# Designing a nanobody against the methyltransferase RsmD

The target is 16S rRNA (guanine(966)-N(2))-methyltransferase RsmD from unclassified Candidatus Melainabacteria.

Target sequence: MYIIGGKLKGRKLANCKIGSIRPAMALVRKSIFDTLKDFVVNASILDLCAGSGALGIEALSRGAGDLTLVDSNKDAIKLIYKNLELCKLKAKVVFGKLPKVLNKIDVKNKSFNLIFLDPPYGRSDFIENVLKVLILNKLIAKDGLISIESEEKCNFLLPGELQLYKEKKYGNTRVTFLKQVII

Starting nanobody, numbered sequentially along its chain: QVQLVESGGGLVQAGDSLRLSCAASGRTDSAYGMGWFRQALGKEREFVAVIIFIVDKTYYTDSVKGRFTISRDNAKNTVYLQMNSLKPEDTAVYYCARFDFLWYGAGLNPEDANYWGQGTQVTVSS

Predicted complex (target, then binder):
Amino acid sequence: MYIIGGKLKGRKLANCKIGSIRPAMALVRKSIFDTLKDFVVNASILDLCAGSGALGIEALSRGAGDLTLVDSNKDAIKLIYKNLELCKLKAKVVFGKLPKVLNKIDVKNKSFNLIFLDPPYGRSDFIENVLKVLILNKLIAKDGLISIESEEKCNFLLPGELQLYKEKKYGNTRVTFLKQVII
Amino acid sequence: QVQLVESGGGLVQAGDSLRLSCAASGRTDSAYGMGWFRQALGKEREFVAVIIFIVDKTYYTDSVKGRFTISRDNAKNTVYLQMNSLKPEDTAVYYCARFDFLWYGAGLNPEDANYWGQGTQVTVSS
Repeated sequence: MYIIGGKLKGRKLANCKIGSIRPAMALVRKSIFDTLKDFVVNASILDLCAGSGALGIEALSRGAGDLTLVDSNKDAIKLIYKNLELCKLKAKVVFGKLPKVLNKIDVKNKSFNLIFLDPPYGRSDFIENVLKVLILNKLIAKDGLISIESEEKCNFLLPGELQLYKEKKYGNTRVTFLKQVII
Repeated sequence: QVQLVESGGGLVQAGDSLRLSCAASGRTDSAYGMGWFRQALGKEREFVAVIIFIVDKTYYTDSVKGRFTISRDNAKNTVYLQMNSLKPEDTAVYYCARFDFLWYGAGLNPEDANYWGQGTQVTVSS
């Protein structure tokens, strides 16, 4: 797979062997960043269920300020390290299971402008629990966005603190963008 | 829950070797890294070496490359720093550190460590 835009456009990334839907991933990544445009510039990025790190690395290529990558799979962590090395990028890498691992990310009032959530199974209860813990730990910046990749038929409830910003569909894949409800 | 105990410090002469040990109690999950920092009198704590368990990689600050080697004994939950060709500039308190997450890229900062040992003094006389 390749970096689509920014300073690293055309760089080849090492592939994730496990749980990837190859054609939808590239199309979905392009659509996410076409939607985000300049919002990514100088943004603090949290990439949950990061896999290969492709989403987070794409954000850095497009001018993001910093990146934190989270995955519970050891092979994904190895792949993230390889891809960061190939791209000569700096990022924080966190090994652990969601949502509990989010308690380790809090480094004194750290909040993120952009949060990616691409869980391997797309269960609605898992997504809802992650959203609740993101809110509880104040990990979402005031103008922050959450990009959630799920199966189209996955119907998850939004916490009252979050509202739908945009939604995009690609076959059986849905990308849901959420933002905070104002004050 | 995680305790780090350093040993092996002391007074040596320039050119000598010394081996530091850091015994860890608690979880030994290969997802973590461990490393060494040092603090000379009147200076800030600086990165020396790290071993990243999950990817089996080591990194060193430039001033110790080729002289220091970090390694581990997984059976004993112990990380070692073999320090060869010691110089007076290596004089410092050496701290063992453990990481719940790993920073990839230039430099590890003390703020990245989740657990610290008490430190062991290394003094290298000329």

Every structure here, and every verdict on whether a change strengthens, weakens or maintains binding, is computed rather than measured.

## 1. What does Y32L + V55I + F101Q do to the starting nanobody?

The start has no reliable binding pose, so the old residues' contacts are unknown. With one change in each binding loop (CDR), the variant is predicted to stabilize the complex and becomes the best design so far.

L32 rests against target V93 and F95, and I55 against target Y81. Q101 lies along target K92 and V94, hydrogen-bonding to K92 and the K104 backbone. Aliphatic side chains probably suit the hydrophobic patch, while glutamine offers hydrogen bonds that phenylalanine cannot.

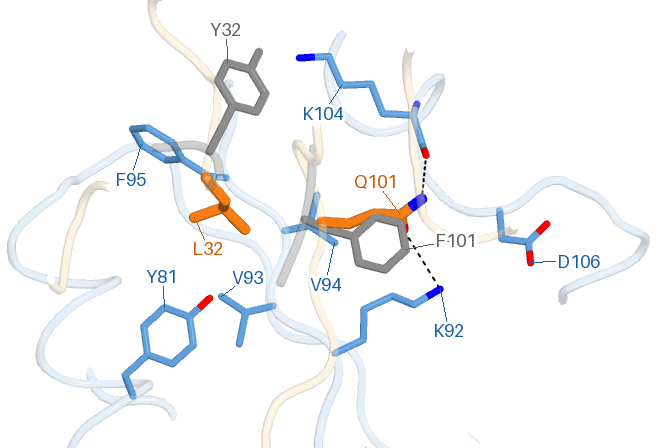
F101Q and Y32L near target Y81, K92, F95 and K104, with old side chains gray, new ones orange and target residues blue. Dashes in these pictures mark polar contacts in a single prediction; some don't hold up in repeat predictions, and the text doesn't count them.

## 2. How does S30G + W103D + N109R fare?

S30 in CDR1 grazes target F95 and K104. In CDR3, W103 leans on target A91 and K92, and N109 has no steady partner. The variant is predicted to destabilize the complex greatly and is dropped.

No reliable pose remains. Glycine's flexibility or the loss of tryptophan packing could contribute, but their effects cannot be separated.

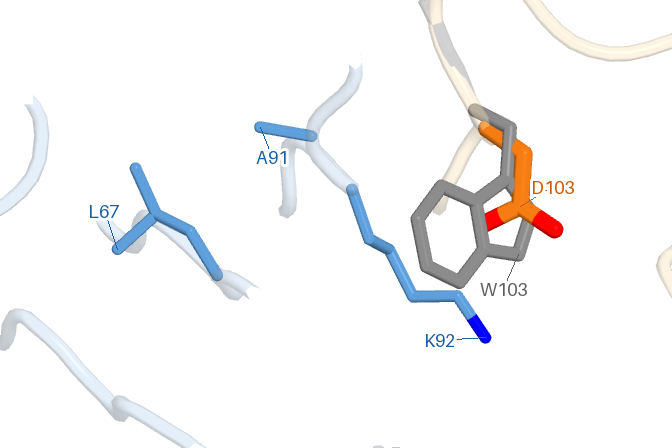
W103D beside target L67, A91 and K92.

## 3. What happens with L32R + L102Y + E111T?

L32 touches target V93 and F95. In CDR3, L102 pairs backbone to backbone with target V93, and E111 forms a salt bridge with target K108 while lying near acidic D106. Strong destabilization is predicted, so the changes are discarded.

The nanobody can no longer be placed with confidence, possibly because arginine brings a charge into a hydrophobic contact.

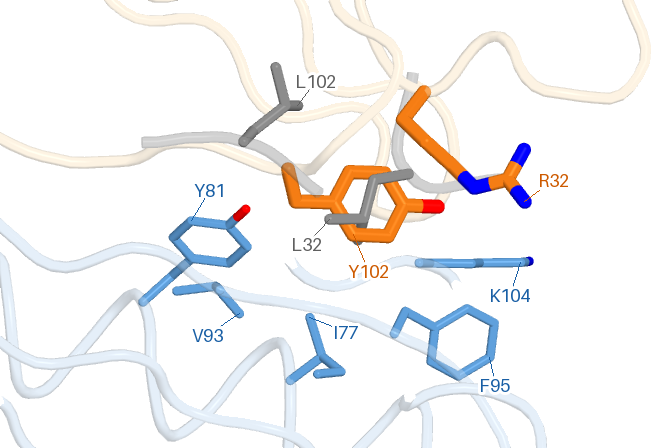
L102Y and L32R near target Y81, V93 and F95.

## 4. What is the effect of D100Y + E111Y?

D100 in CDR3 makes a backbone hydrogen bond with target F95 and a salt bridge with target K104. E111 sits by target D106 and K108. This pair is predicted to stabilize the complex and is carried forward.

Y100 keeps the backbone bond and packing against target K104, Y111 grazes target D106, and nanobody N114 gains a hydrogen bond to the target K104 backbone. Aromatic packing along the lysine, or less repulsion from D106, may outweigh the lost salt bridges.

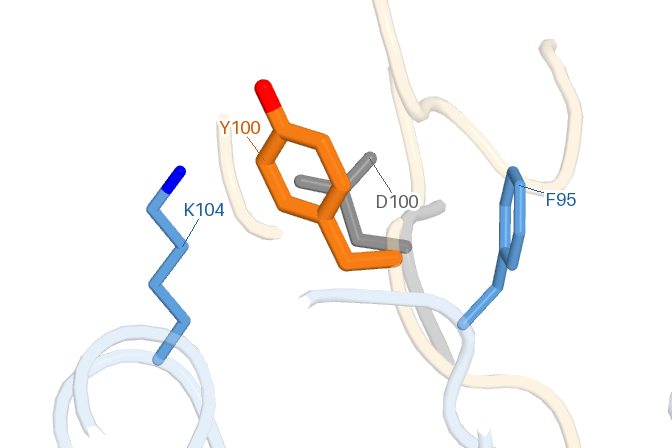
D100Y beside target F95 and K104.

## 5. How does K57R + Y100E compare?

K57 in CDR2 has no lasting contact, while Y100 engages target F95 and K104. The variant is predicted to destabilize the complex and is set aside.

R57 forms a salt bridge with target E85, E100 forms one with target K104, and Y111 meets target K108. However, nanobody N114 loses its hydrogen bond. A charge pair at position 100 may be worth less than the arrangement tyrosine supports.

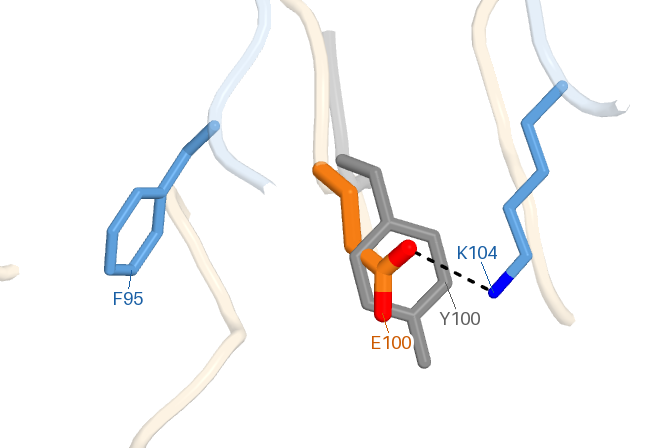
Y100E beside target F95 and K104.

## 6. What follows from S30K + L32A + Y111R?

L32 lies against target Y81 and F95, while S30 and Y111 only brush target F95 and D106, respectively. The prediction is a heavily destabilized complex, and nothing is kept.

The pose becomes uncertain. Alanine may be too small to fill leucine's place, and the added positive charges may be unwelcome on this lysine-rich surface.

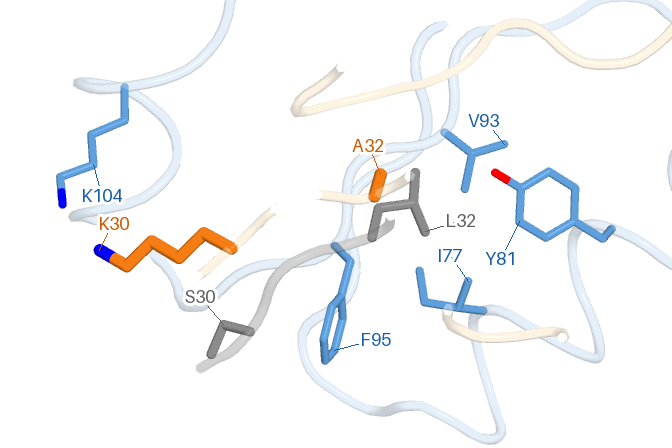
L32A and S30K near target Y81, F95 and K104.

## 7. What does W103D + N109R + Y111E do?

W103 rests on target A91 and K92, N109 lacks a steady partner, and Y111 grazes target D106. Together the changes are predicted to stabilize the complex, giving a new best design so far.

D103 forms a salt bridge with target K92, plausibly offsetting the like charge of R109 nearby. The restored E111 only brushes target D106, and nanobody S30 settles against target F95. W103D and N109R also appeared in variant 2, so that loss probably reflected S30G or the different surrounding sequence.

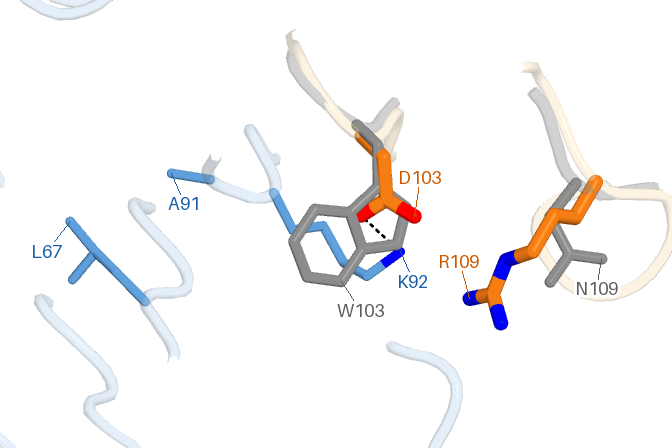
W103D and N109R near target A91 and K92.

## 8. How does the complex respond to S30G + Y100E?

S30 now contacts target F95, and Y100 bonds to that residue's backbone while lying against target K104. The pair is predicted to destabilize the complex severely and is dropped.

G30 hardly reaches target F95. E100 gains a salt bridge with target K104 but loses the backbone bond. Nanobody I54 also loses contact with target K74, and Q101 with target K92 and K104, suggesting a wider loosening.

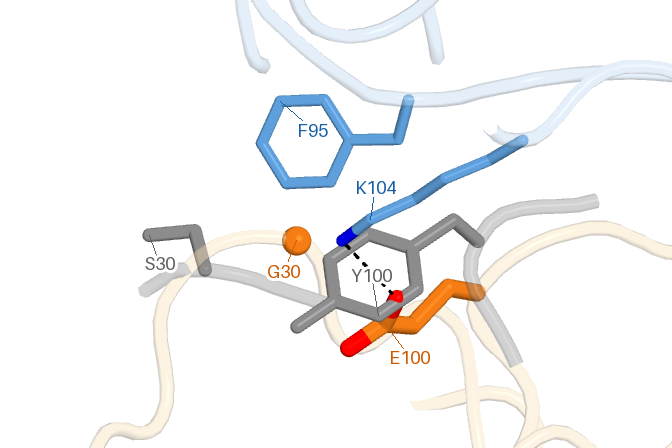
Y100E and S30G beside target F95 and K104.

## 9. What about S30G + Y100E + L108T?

S30 and Y100 start from the same contacts with target F95 and K104, and L108 in CDR3 has no regular partner. Predicted to destabilize the complex, this variant is also left behind.

G30 again grazes target F95, and Q101 loses its packing against target K92, but E100 holds both the salt bridge and the backbone bond. T108 makes no steady contact, so any role in softening the loss seen in variant 8 is presumably indirect.

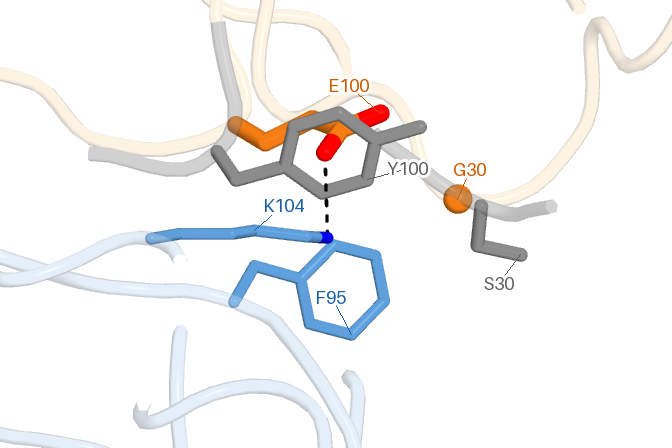
Y100E and S30G with target F95 and K104.

## 10. What comes of T28R + K57R + L108T?

None of these residues, one in each CDR, consistently touches the target. The variant is predicted to stabilize the complex, and all three changes are kept.

R57 forms a salt bridge with E85 on a target helix, and nanobody L32 regains contact with target V93. R28 and T108 find no steady partner. Arginine's reach may explain the gain, which would point to Y100E as the burden in variant 5.

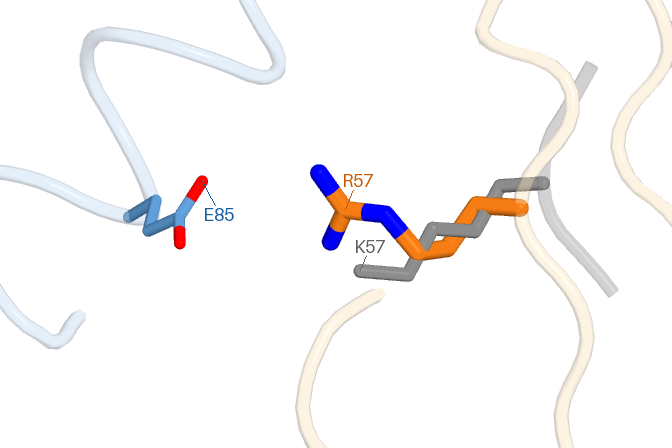
K57R beside target E85.

## 11. How does Y100H + D103Y + G105P fare?

Within CDR3, Y100 engages target F95 and K104, D103 pairs with target K92, and G105 skims target K90. These changes are predicted to destabilize the complex and are not adopted.

H100 keeps tyrosine's contacts, Y103 trades the salt bridge for packing, and P105 rests on target K90. Nanobody R27 also approaches the like-charged target K100. Poorer electrostatics may outweigh the added packing.

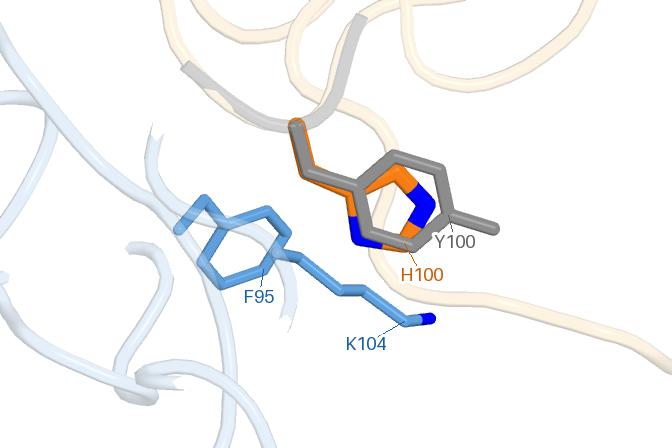
Y100H beside target F95 and K104.

## 12. What does Q101Y + D103E bring?

Q101 fits against target K92, V94, I105 and D106 and hydrogen-bonds to the target backbone at K104 and D106. D103 pairs with target K92. A large destabilization is predicted, so both stay as they were.

Y101 keeps the packing without the hydrogen bonds, and E103 only brushes target A91 and K92. Nanobody D112 loses its own salt bridge to target K92, and L32 loses contact with target Y81. This polar network seems to need precise side-chain size as well as charge.

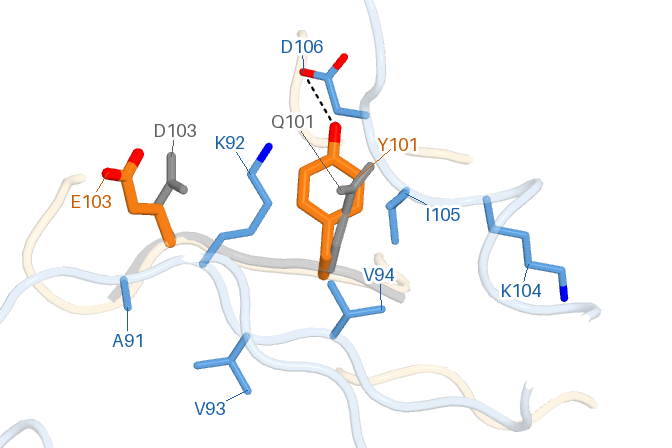
Q101Y and D103E near target K92, V94, K104 and D106.

## 13. What is the effect of F53L + P110A?

Neither F53 in CDR2 nor P110 in CDR3 has a persistent target contact. The pair is predicted to stabilize the complex and becomes the best design so far.

The new residues have none either, so contacts do not explain the gain. A change in loop shape is one possibility.

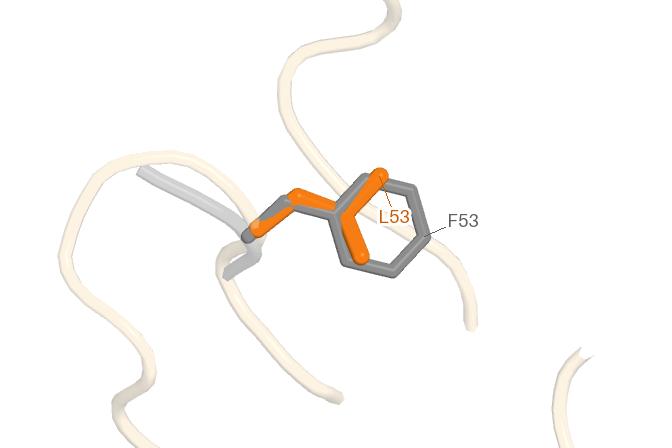
F53L, with no target residue close enough to draw.

## 14. How does I54M + I55L compare?

In CDR2, I54 nestles among target K74, I77, K78 and F95, and I55 meets target K78 and Y81. The variant is predicted to destabilize the complex, so the isoleucines remain.

M54 and L55 touch the same residues, leaving the loss unexplained by contacts. The stiffer, beta-branched isoleucines may fit the helix more closely.

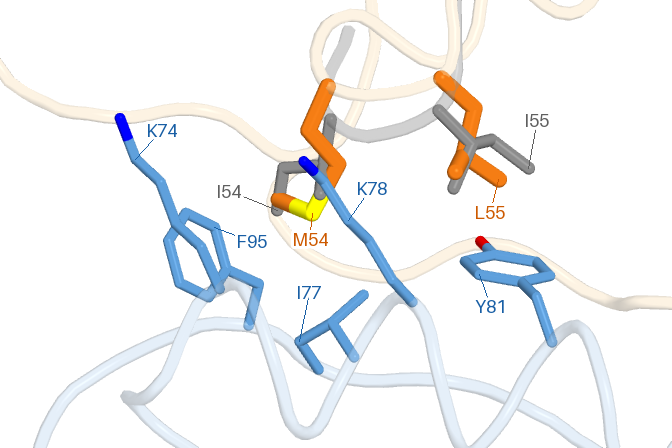
I54M and I55L against target K74, I77, K78, Y81 and F95.

## 15. What happens with S30E + R57L?

S30 touches target F95, and R57 pairs with target E85. Predicted stability is essentially unchanged, and the best design so far is retained.

E30 keeps the contact and adds a salt bridge with target K74, while L57 has no steady partner. One salt bridge may compensate for the other.

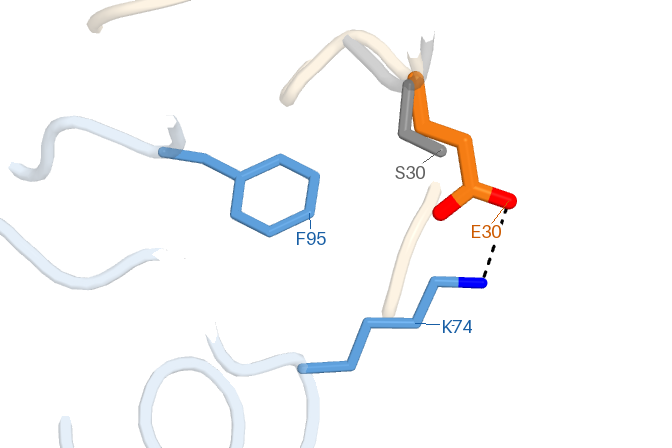
S30E beside target K74 and F95.

## 16. What does D29L + Y104K do?

D29 in CDR1 has no stable contact. Y104 in CDR3 lies against target Y81, L84 and E85 and shares a backbone hydrogen bond with target A91. The variant is predicted to destabilize the complex sharply and is discarded.

No dependable pose emerges. Replacing a well-packed ring with a flexible, charged chain is the likelier cause, though D29L may contribute.

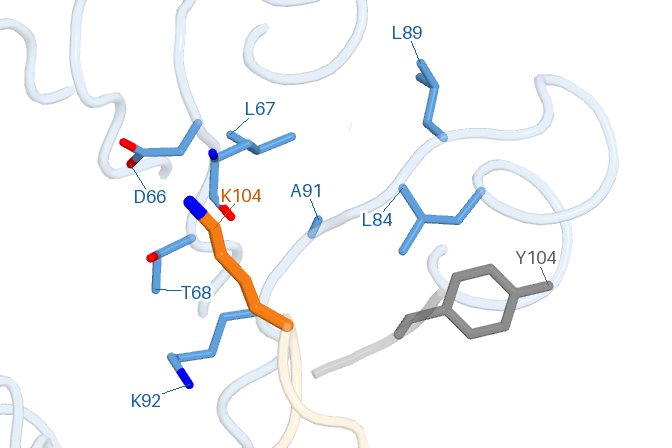
Y104K laid onto the earlier design's pose, near target L84, L89, A91 and K92.

## 17. How does I54L + R57T + Y104L fare?

I54 contacts target K74, I77, K78 and F95, R57 pairs with target E85, and Y104 engages target Y81, L84, E85 and A91. The changes are predicted to destabilize the complex greatly and are dropped.

The pose is again unresolved. Leucine may match neither isoleucine's shape nor tyrosine's broad ring, and threonine cannot form the salt bridge.

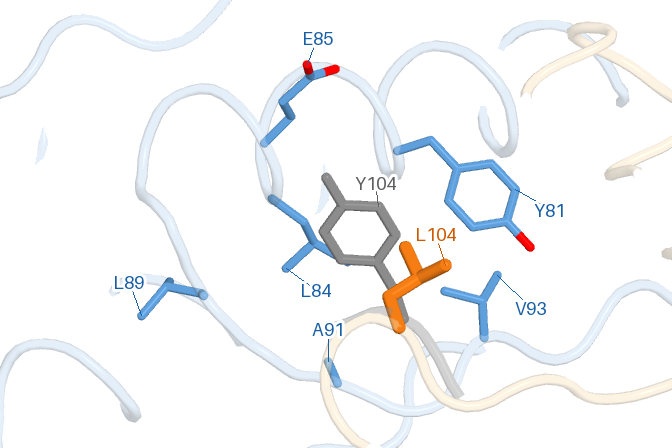
Y104L near target Y81, L84, E85 and A91.

## What does this target want from a binder?

The best design overall is variant 13, predicted to form a far more stable complex than the start. It carries T28R + Y32L + F53L + V55I + K57R + D100Y + F101Q + W103D + L108T + N109R + P110A.

Final sequence: QVQLVESGGGLVQAGDSLRLSCAASGRRDSALGMGWFRQALGKEREFVAVIILIIDRTYYTDSVKGRFTISRDNAKNTVYLQMNSLKPEDTAVYYCARFYQLDYGAGTRAEDANYWGQGTQVTVSS

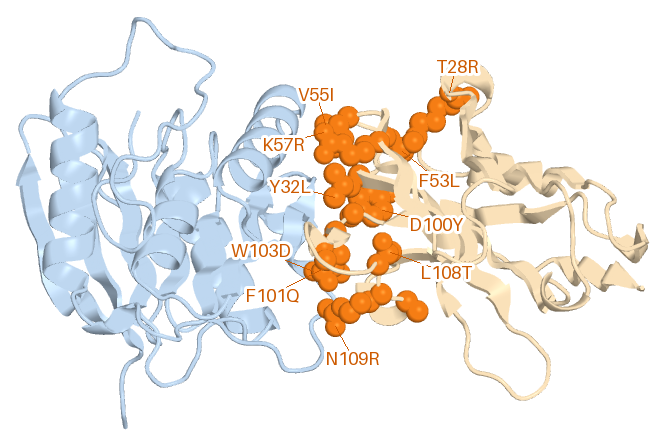
The final complex, with the target pale blue, the nanobody pale orange and side chains that differ from the start as orange spheres.

The predictions favor a CDR3 that runs along the target's strand, with Y100, L102 and Y104 making backbone hydrogen bonds to target F95, V93 and A91. They lean toward tyrosine at nanobody positions 100 and 104, a hydrogen-bonding glutamine at 101, and a short acid at 103 that joins D112 in pairing with target K92.

Alongside, they favor aliphatic L32, I54 and I55 over the patch around target Y81 and F95. Nanobody R57 suits target E85, although that salt bridge appears exchangeable for another.

They disfavor variants with glycine at nanobody position 30, arginine or alanine at 32, glutamate at 100, tyrosine at 101, or no ring at 104. These preferences are inferred from grouped changes, but they suggest protecting backbone pairing and hydrophobic fit before adding salt bridges.